# A minibinder on a helical face of a GspE N-terminal domain-containing protein

The target was a type II secretion system protein GspE N-terminal domain-containing protein from unclassified Nitrospirota.

Target sequence: MSVRNILFGQYLRKKGLITLEDTINARIMQIRHNAKIGHIAKKKGWLTEEEIDKVLIKQEEELKKFGEIALEDGLLTEAQIKELLKEQKDDYVYFGEALVKLGVLSEEEMLKQLKMFNAERLRNGTQPV

Starting binder, 63 residues: GPEERRRQIAFAERLLRRAASTLRKEPGNPAGKQTVKYLAGVILTTAGPDNKDAQARVRRIVA

Backbone model:
Amino acid sequence: MSVRNILFGQYLRKKGLITLEDTINARIMQIRHNAKIGHIAKKKGWLTEEEIDKVLIKQEEELKKFGEIALEDGLLTEAQIKELLKEQKDDYVYFGEALVKLGVLSEEEMLKQLKMFNAERLRNGTQPV
Amino acid sequence: GPEERRRQIAFAERLLRRAASTLRKEPGNPAGKQTVKYLAGVILTTAGPDNKDAQARVRRIVA
């Protein structure tokens, strides 16, 4: 989970809008969804567990698709990526989106809070949680 | 308070035991590894560095 999403989750908890249980469930949903394409690559023998772990970490930090990072890092070829895309859509579920999918927050409330969170970060600089 | 913290740790430990069991059945699953690592981190962060019992429980669960 990216530093920005961690801080957003802590912001929402401080405001009483989500619980730690909600945070955990949203994170597990992200992990399960965002690891799907890497799991397929492992089953095909194209990536090791370590390589997949590195791509998943970078994906969360750079907000890029799994295939983009794998190509940039020289871990998969374009042909291999095209084959993976036949089996699994290469998209990323964001932390706030996971909260909405779980019914913890409405999309409207999530977007409102994200806007307020970003505004507070700009006013206060890099205030940690 | 201290009771809420204990409840949060217990909740996360229950999930960690289930995730670790699932991972033993499918040891190469990236989602399983990432979930176990995340839950272990949640427990250790919530419990704090001085809670040696929680640290020992996490080590036993993930062993």

The site combined a hydrophobic strip of target residues (L20, I24, I28 and I31) with a more polar patch around H39, E49 and D53. The binder's first helix met the L20 end of the strip, while its second ran along it to the polar patch.

All structures and binding effects here came from model predictions, and experiments might show otherwise. Each mutant was made from the template, the best design up to that point. Changed positions always refer to the binder.

## Mutant 1

The changes were L to V at position 15, G to Y at position 28 and Q to W at position 34. Q34, in the second helix, had rested on target I31, while L15 and the loop residue G28 had only grazed the target. The mutant was predicted to perform far worse than the template. It had no reliable binding pose, so no single change could be blamed.

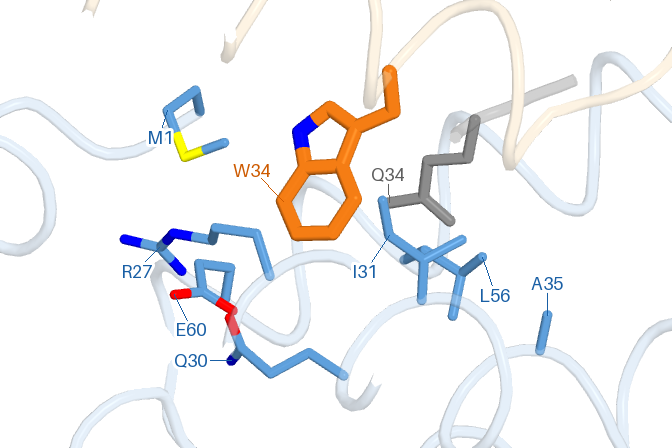
Q to W at position 34, with the old side chain gray, the new one orange and target residues, including R27, I31 and L56, blue. These views use one predicted model apiece and draw its polar contacts as dashes; the text counts only contacts that most of the models share.

## Mutant 2

K to L at position 33 replaced a second-helix residue that formed salt bridges with target E49 and D53. What it produced in the model was much weaker binding. No dependable pose emerged, plausibly because a hydrocarbon side chain offered the two carboxylates neither charge nor hydrogen bonds.

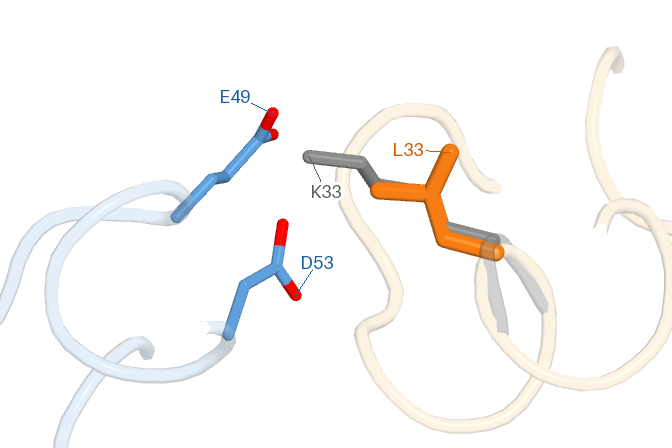
K to L at position 33, laid onto the earlier pose beside target E49 and D53.

## Mutant 3

This mutant combined A to V at position 12, L to H at position 15 and T to V at position 35. In the first helix, A12 had brushed target I24, and L15 both I24 and I28; in the second, T35 had lain against I28. There was reason to expect stronger binding, and the mutant became the template.

V12 now met target I24, H15 stayed peripheral, and V35 spanned target I28 and I31. Binder A31 also reached target R32. Exchanging threonine's hydroxyl for a methyl probably suited the hydrophobic strip, although that change was not isolated.

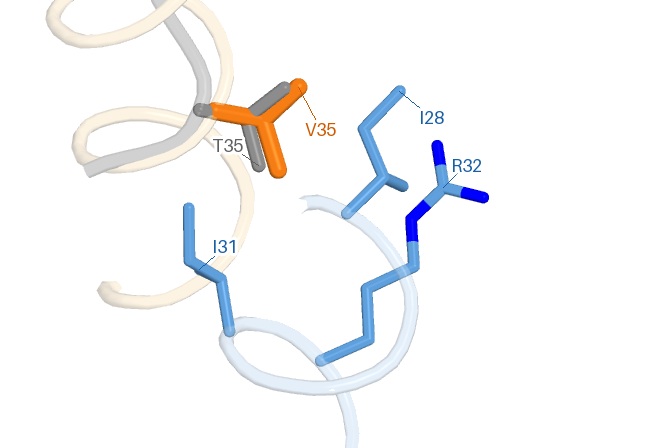
T to V at position 35, with target I28, I31 and R32.

## Mutant 4

The first helix received Q to W at position 8 and F to Y at position 11. Q8 had touched target L20, and F11 had covered E21 and I24. Against the target, the mutant was computed to fare far worse than the template. W8 reached target L20 and I24, but Y11 kept only E21. The bulky indole may have displaced its neighbor from the strip.

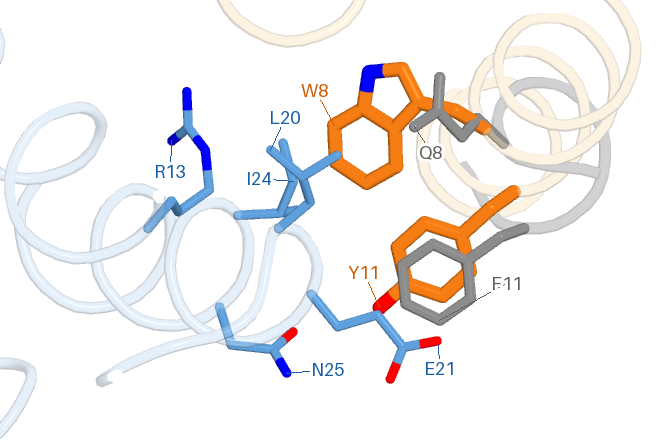
Q to W at position 8 and F to Y at position 11, near target L20, E21 and I24.

## Mutant 5

V to K at position 35 altered the residue lying on target I28 and I31. The predicted result was much weaker binding. The binder could not be placed reliably, probably reflecting the cost of burying a charge between two isoleucines.

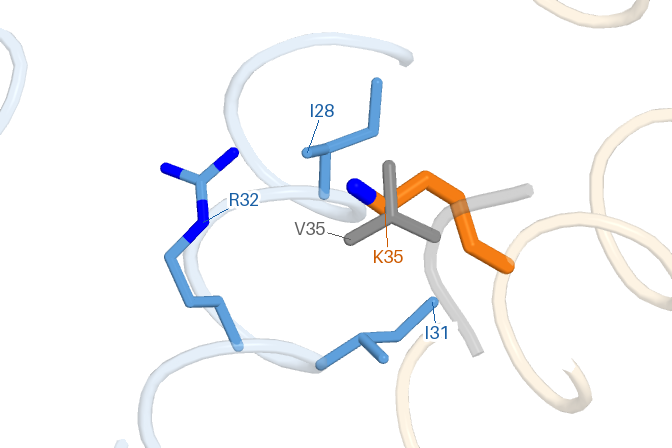
V to K at position 35, with target I28, I31 and R32.

## Mutant 6

N to Y at position 29 accompanied Y to G at position 38. N29, in the loop, had skimmed target H39, whereas Y38, in the second helix, had lain across M1, I24, R27 and I31. Binding was expected to be far weaker. No credible pose remained, and loss of the broad aromatic contact was a plausible cause.

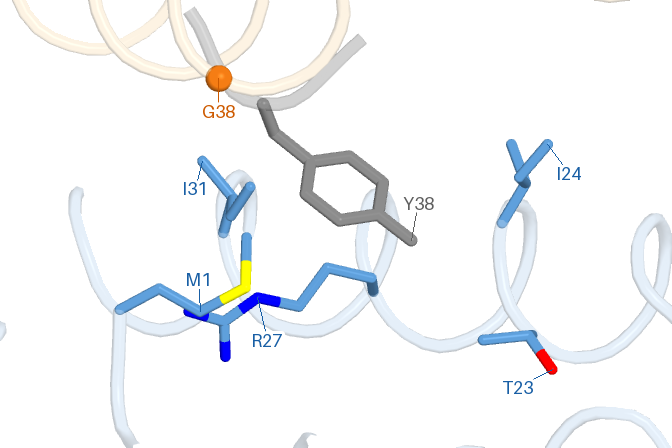
Y to G at position 38, laid onto the earlier pose near target I24, R27 and I31.

## Mutant 7

The changes were P to T at position 30 and K to Q at position 33. P30 had contacted target H39, K42 and I52, and K33 had paired with E49. The mutant was predicted to perform about on par with the template, which was retained.

T30 kept only target H39, and Q33 scarcely reached E49. Set beside the leucine result, this suggested that polarity at position 33 mattered more than the salt bridge itself, although T30 might have compensated.

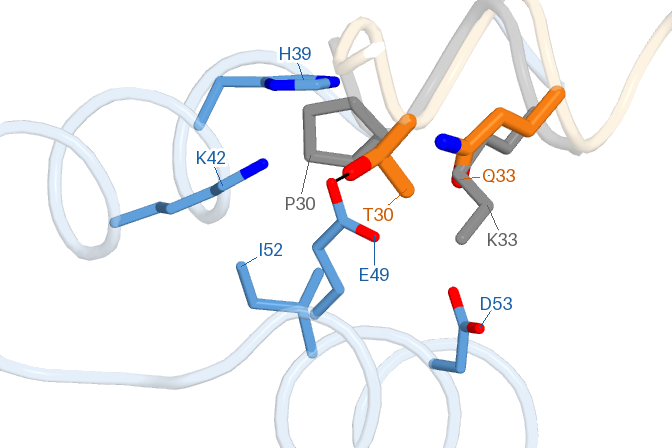
P to T at position 30 and K to Q at position 33, near target H39, E49 and I52.

## Mutant 8

Y to G at position 38 was now made alone, removing the ring that covered target M1, I24, R27 and I31. What it produced was far weaker predicted binding, again without a reliable pose. This change was thus sufficient for the loss, presumably because glycine left the strip uncovered and loosened the helix.

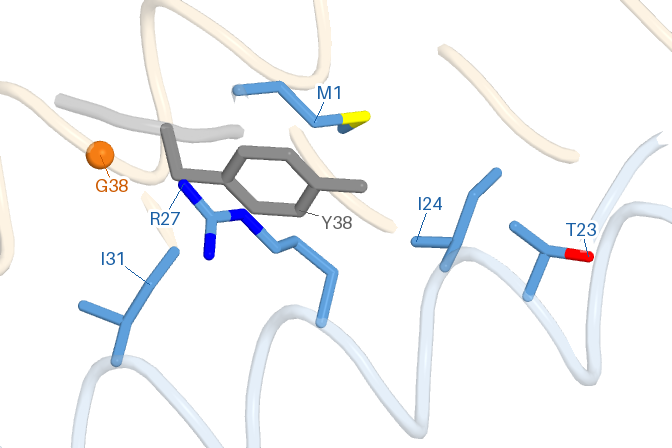
Y to G at position 38, with target M1, I24, R27 and I31.

## Mutant 9

V to A at position 12 restored the starting residue where valine had pressed on target I24. The model gave reason to expect stronger binding, and this mutant became the template.

A12 hardly touched target I24, but binder H15 settled onto target I28 and binder V42 onto I24. The smaller residue may have let both helices seat better. The gain in mutant 3 therefore seemed to belong to one or both of its other changes.

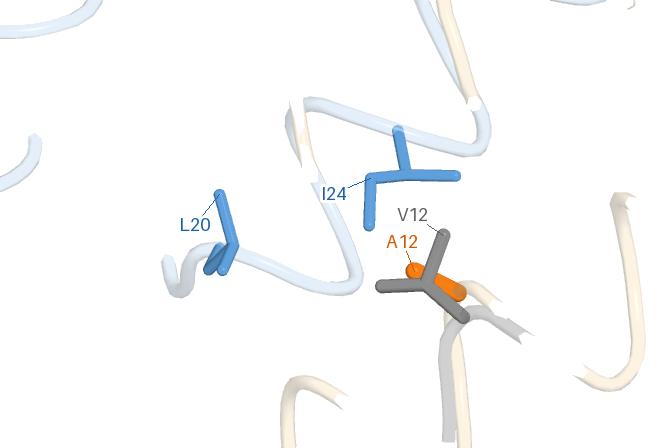
V to A at position 12, with target L20 and I24.

## Mutant 10

A to L at position 12 enlarged the side chain that just reached target I24. The mutant performed worse than the template in the prediction. L12 lay against I24, binder F11 gained target L20, and binder Q34 hydrogen-bonded to D53. However, binder H15 and L39 lost their packing on target I28, and binder P30 lost I52. As with valine, local bulk apparently cost contact elsewhere.

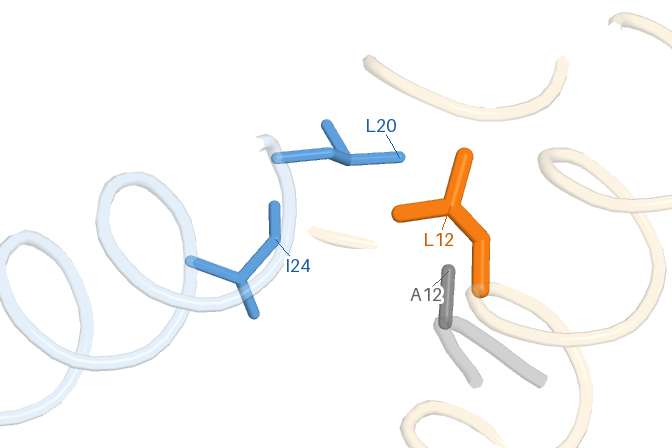
A to L at position 12, with target L20 and I24.

## Mutant 11

A to Q at position 31 was paired with K to R at position 33. A31 had sat against target R32, and K33 had formed a salt bridge with E49. The pair produced much weaker computed binding. No trustworthy pose was found; glutamine may have been too large for alanine's space, but its effect could not be separated from arginine's.

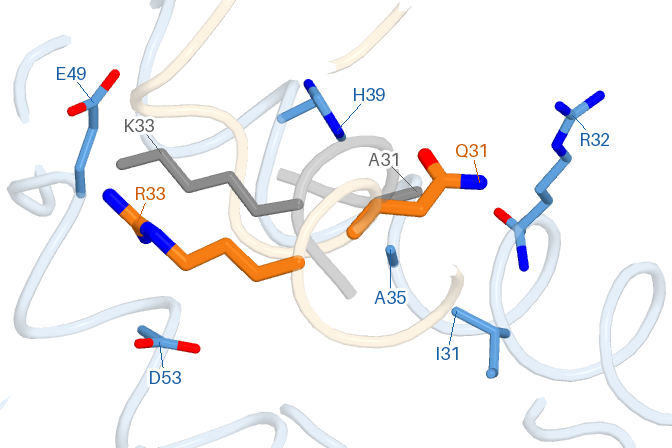
A to Q at position 31 and K to R at position 33, near target R32, E49 and D53.

## Mutant 12

Here K to R at position 33 came with Q to Y at position 34. K33 had paired with target E49, while Q34 had lightly touched I31, D53 and I57. There was reason to expect weaker binding. Yet R33 bridged target E49 and D53, and Y34 hydrogen-bonded to target R27 while resting on I31 and L56. These contacts did not explain the decline.

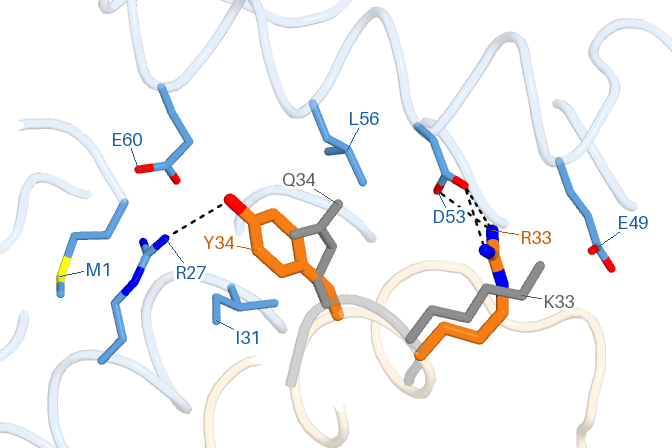
K to R at position 33 and Q to Y at position 34, near target R27, E49, D53 and L56.

## Mutant 13

The changes were F to M at position 11 and P to L at position 30. F11 had contacted target E21 and I24, and P30, at the start of the second helix, H39 and I52. The mutant was predicted to outperform the template and replaced it.

M11 added target L20, and L30 lay on target E49 and I52. Binder H15 shifted from target I28 to I24 and hydrogen-bonded to E21, while binder L39 also reached I24. More flexible hydrophobic side chains may have fitted the two ends of the site better, though neither was tested alone.

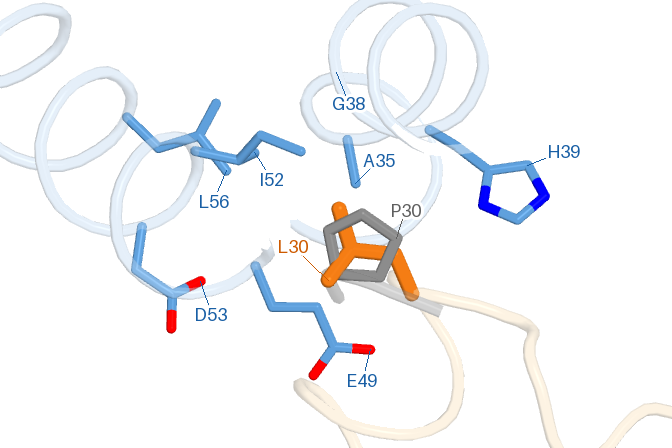
P to L at position 30, with target H39, E49 and I52.

## Mutant 14

K to Y at position 33 was joined by Y to W at position 38. K33 had paired with target E49, close to the like charge of K42, and Y38 had covered target I24, R27 and I31. What the changes produced was weaker modelled binding.

The binder adopted a different pose. Y33 lay among target I6, G9, Q10, R13 and L20 and hydrogen-bonded to T23, while W38 moved to target E60, E61 and L63. Altering both anchors apparently disfavored the original arrangement.

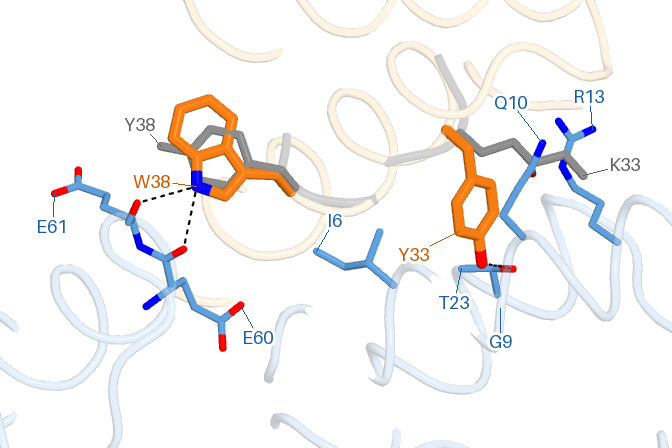
K to Y at position 33 and Y to W at position 38, with the old binder laid onto the new pose near target R13, T23 and E61.

## Mutant 15

This mutant carried N to I at position 29, A to L at position 31 and K to R at position 33. N29 had grazed target H39, A31 had nestled against target I31 and R32, and K33 had paired with E49. Much weaker binding was expected, and no pose could be assigned with confidence. As in mutant 11, crowding at position 31 was a possible cause, since mutant 12 had kept a pose with arginine at position 33.

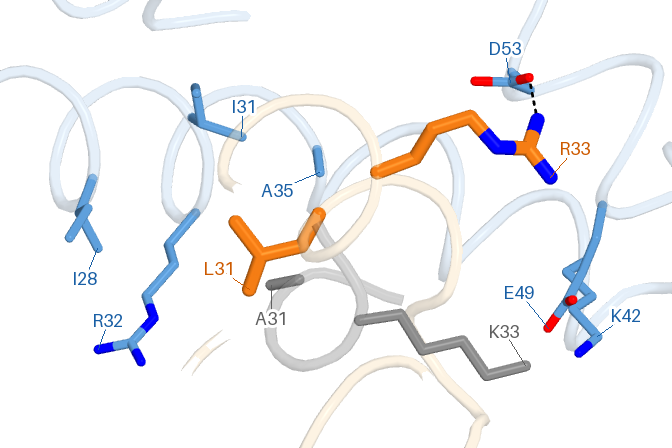
A to L at position 31 and K to R at position 33, near target I31, R32 and E49.

## Mutant 16

M to F at position 11 and H to L at position 15 restored two starting residues. M11 had touched target L20, E21 and I24, and H15 had rested on I24 and hydrogen-bonded to E21. Predicted performance was about level with the template, which was kept.

F11 lacked the contact with target L20, and L15 made only glancing contacts. Binder L39 lost target I24, while binder L30 gained A35. Because this mutant differed from the start only at positions 30 and 35, those two changes together appeared sufficient for most of the gain.

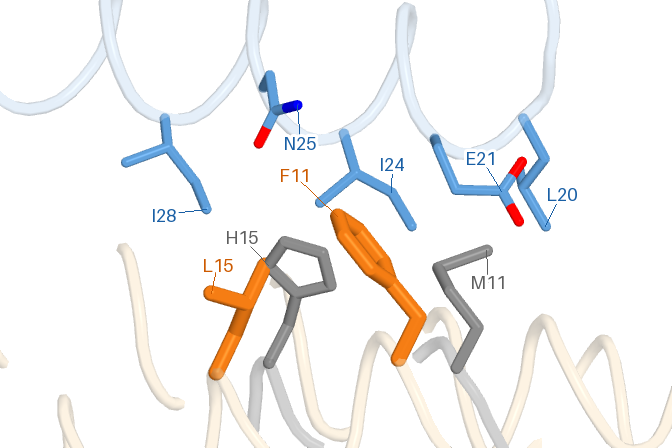
M to F at position 11 and H to L at position 15, near target L20, E21, I24 and I28.

## The final design and what the predictions favored

Mutant 13 was the best design, predicted to bind far better than the start. It carried M11, H15, L30 and V35.

Final sequence: GPEERRRQIAMAERHLRRAASTLRKEPGNLAGKQVVKYLAGVILTTAGPDNKDAQARVRRIVA

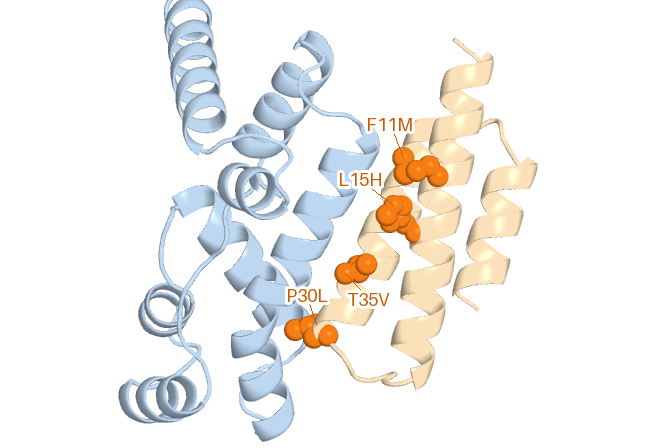
The final complex, with the target pale blue, the binder pale orange and side chains that differ from the start as orange spheres.

The predictions favored a second helix that covered the target's hydrophobic strip with tyrosine at position 38 and valine at position 35. Toward the polar patch, they favored leucine at position 30 and a polar residue at position 33, where lysine paired with target E49. Alanine suited position 12 and probably position 31. Positions 11 and 15 accepted either methionine with histidine or phenylalanine with leucine.

The clearest things to avoid were glycine at position 38, lysine at position 35, leucine at position 33 and added bulk at position 12. Aromatic replacements for the glutamines at positions 8 and 34 were also disfavored, though tested only alongside other changes. Overall, the model seemed to reward the seating of both helices above extra contacts from any one side chain.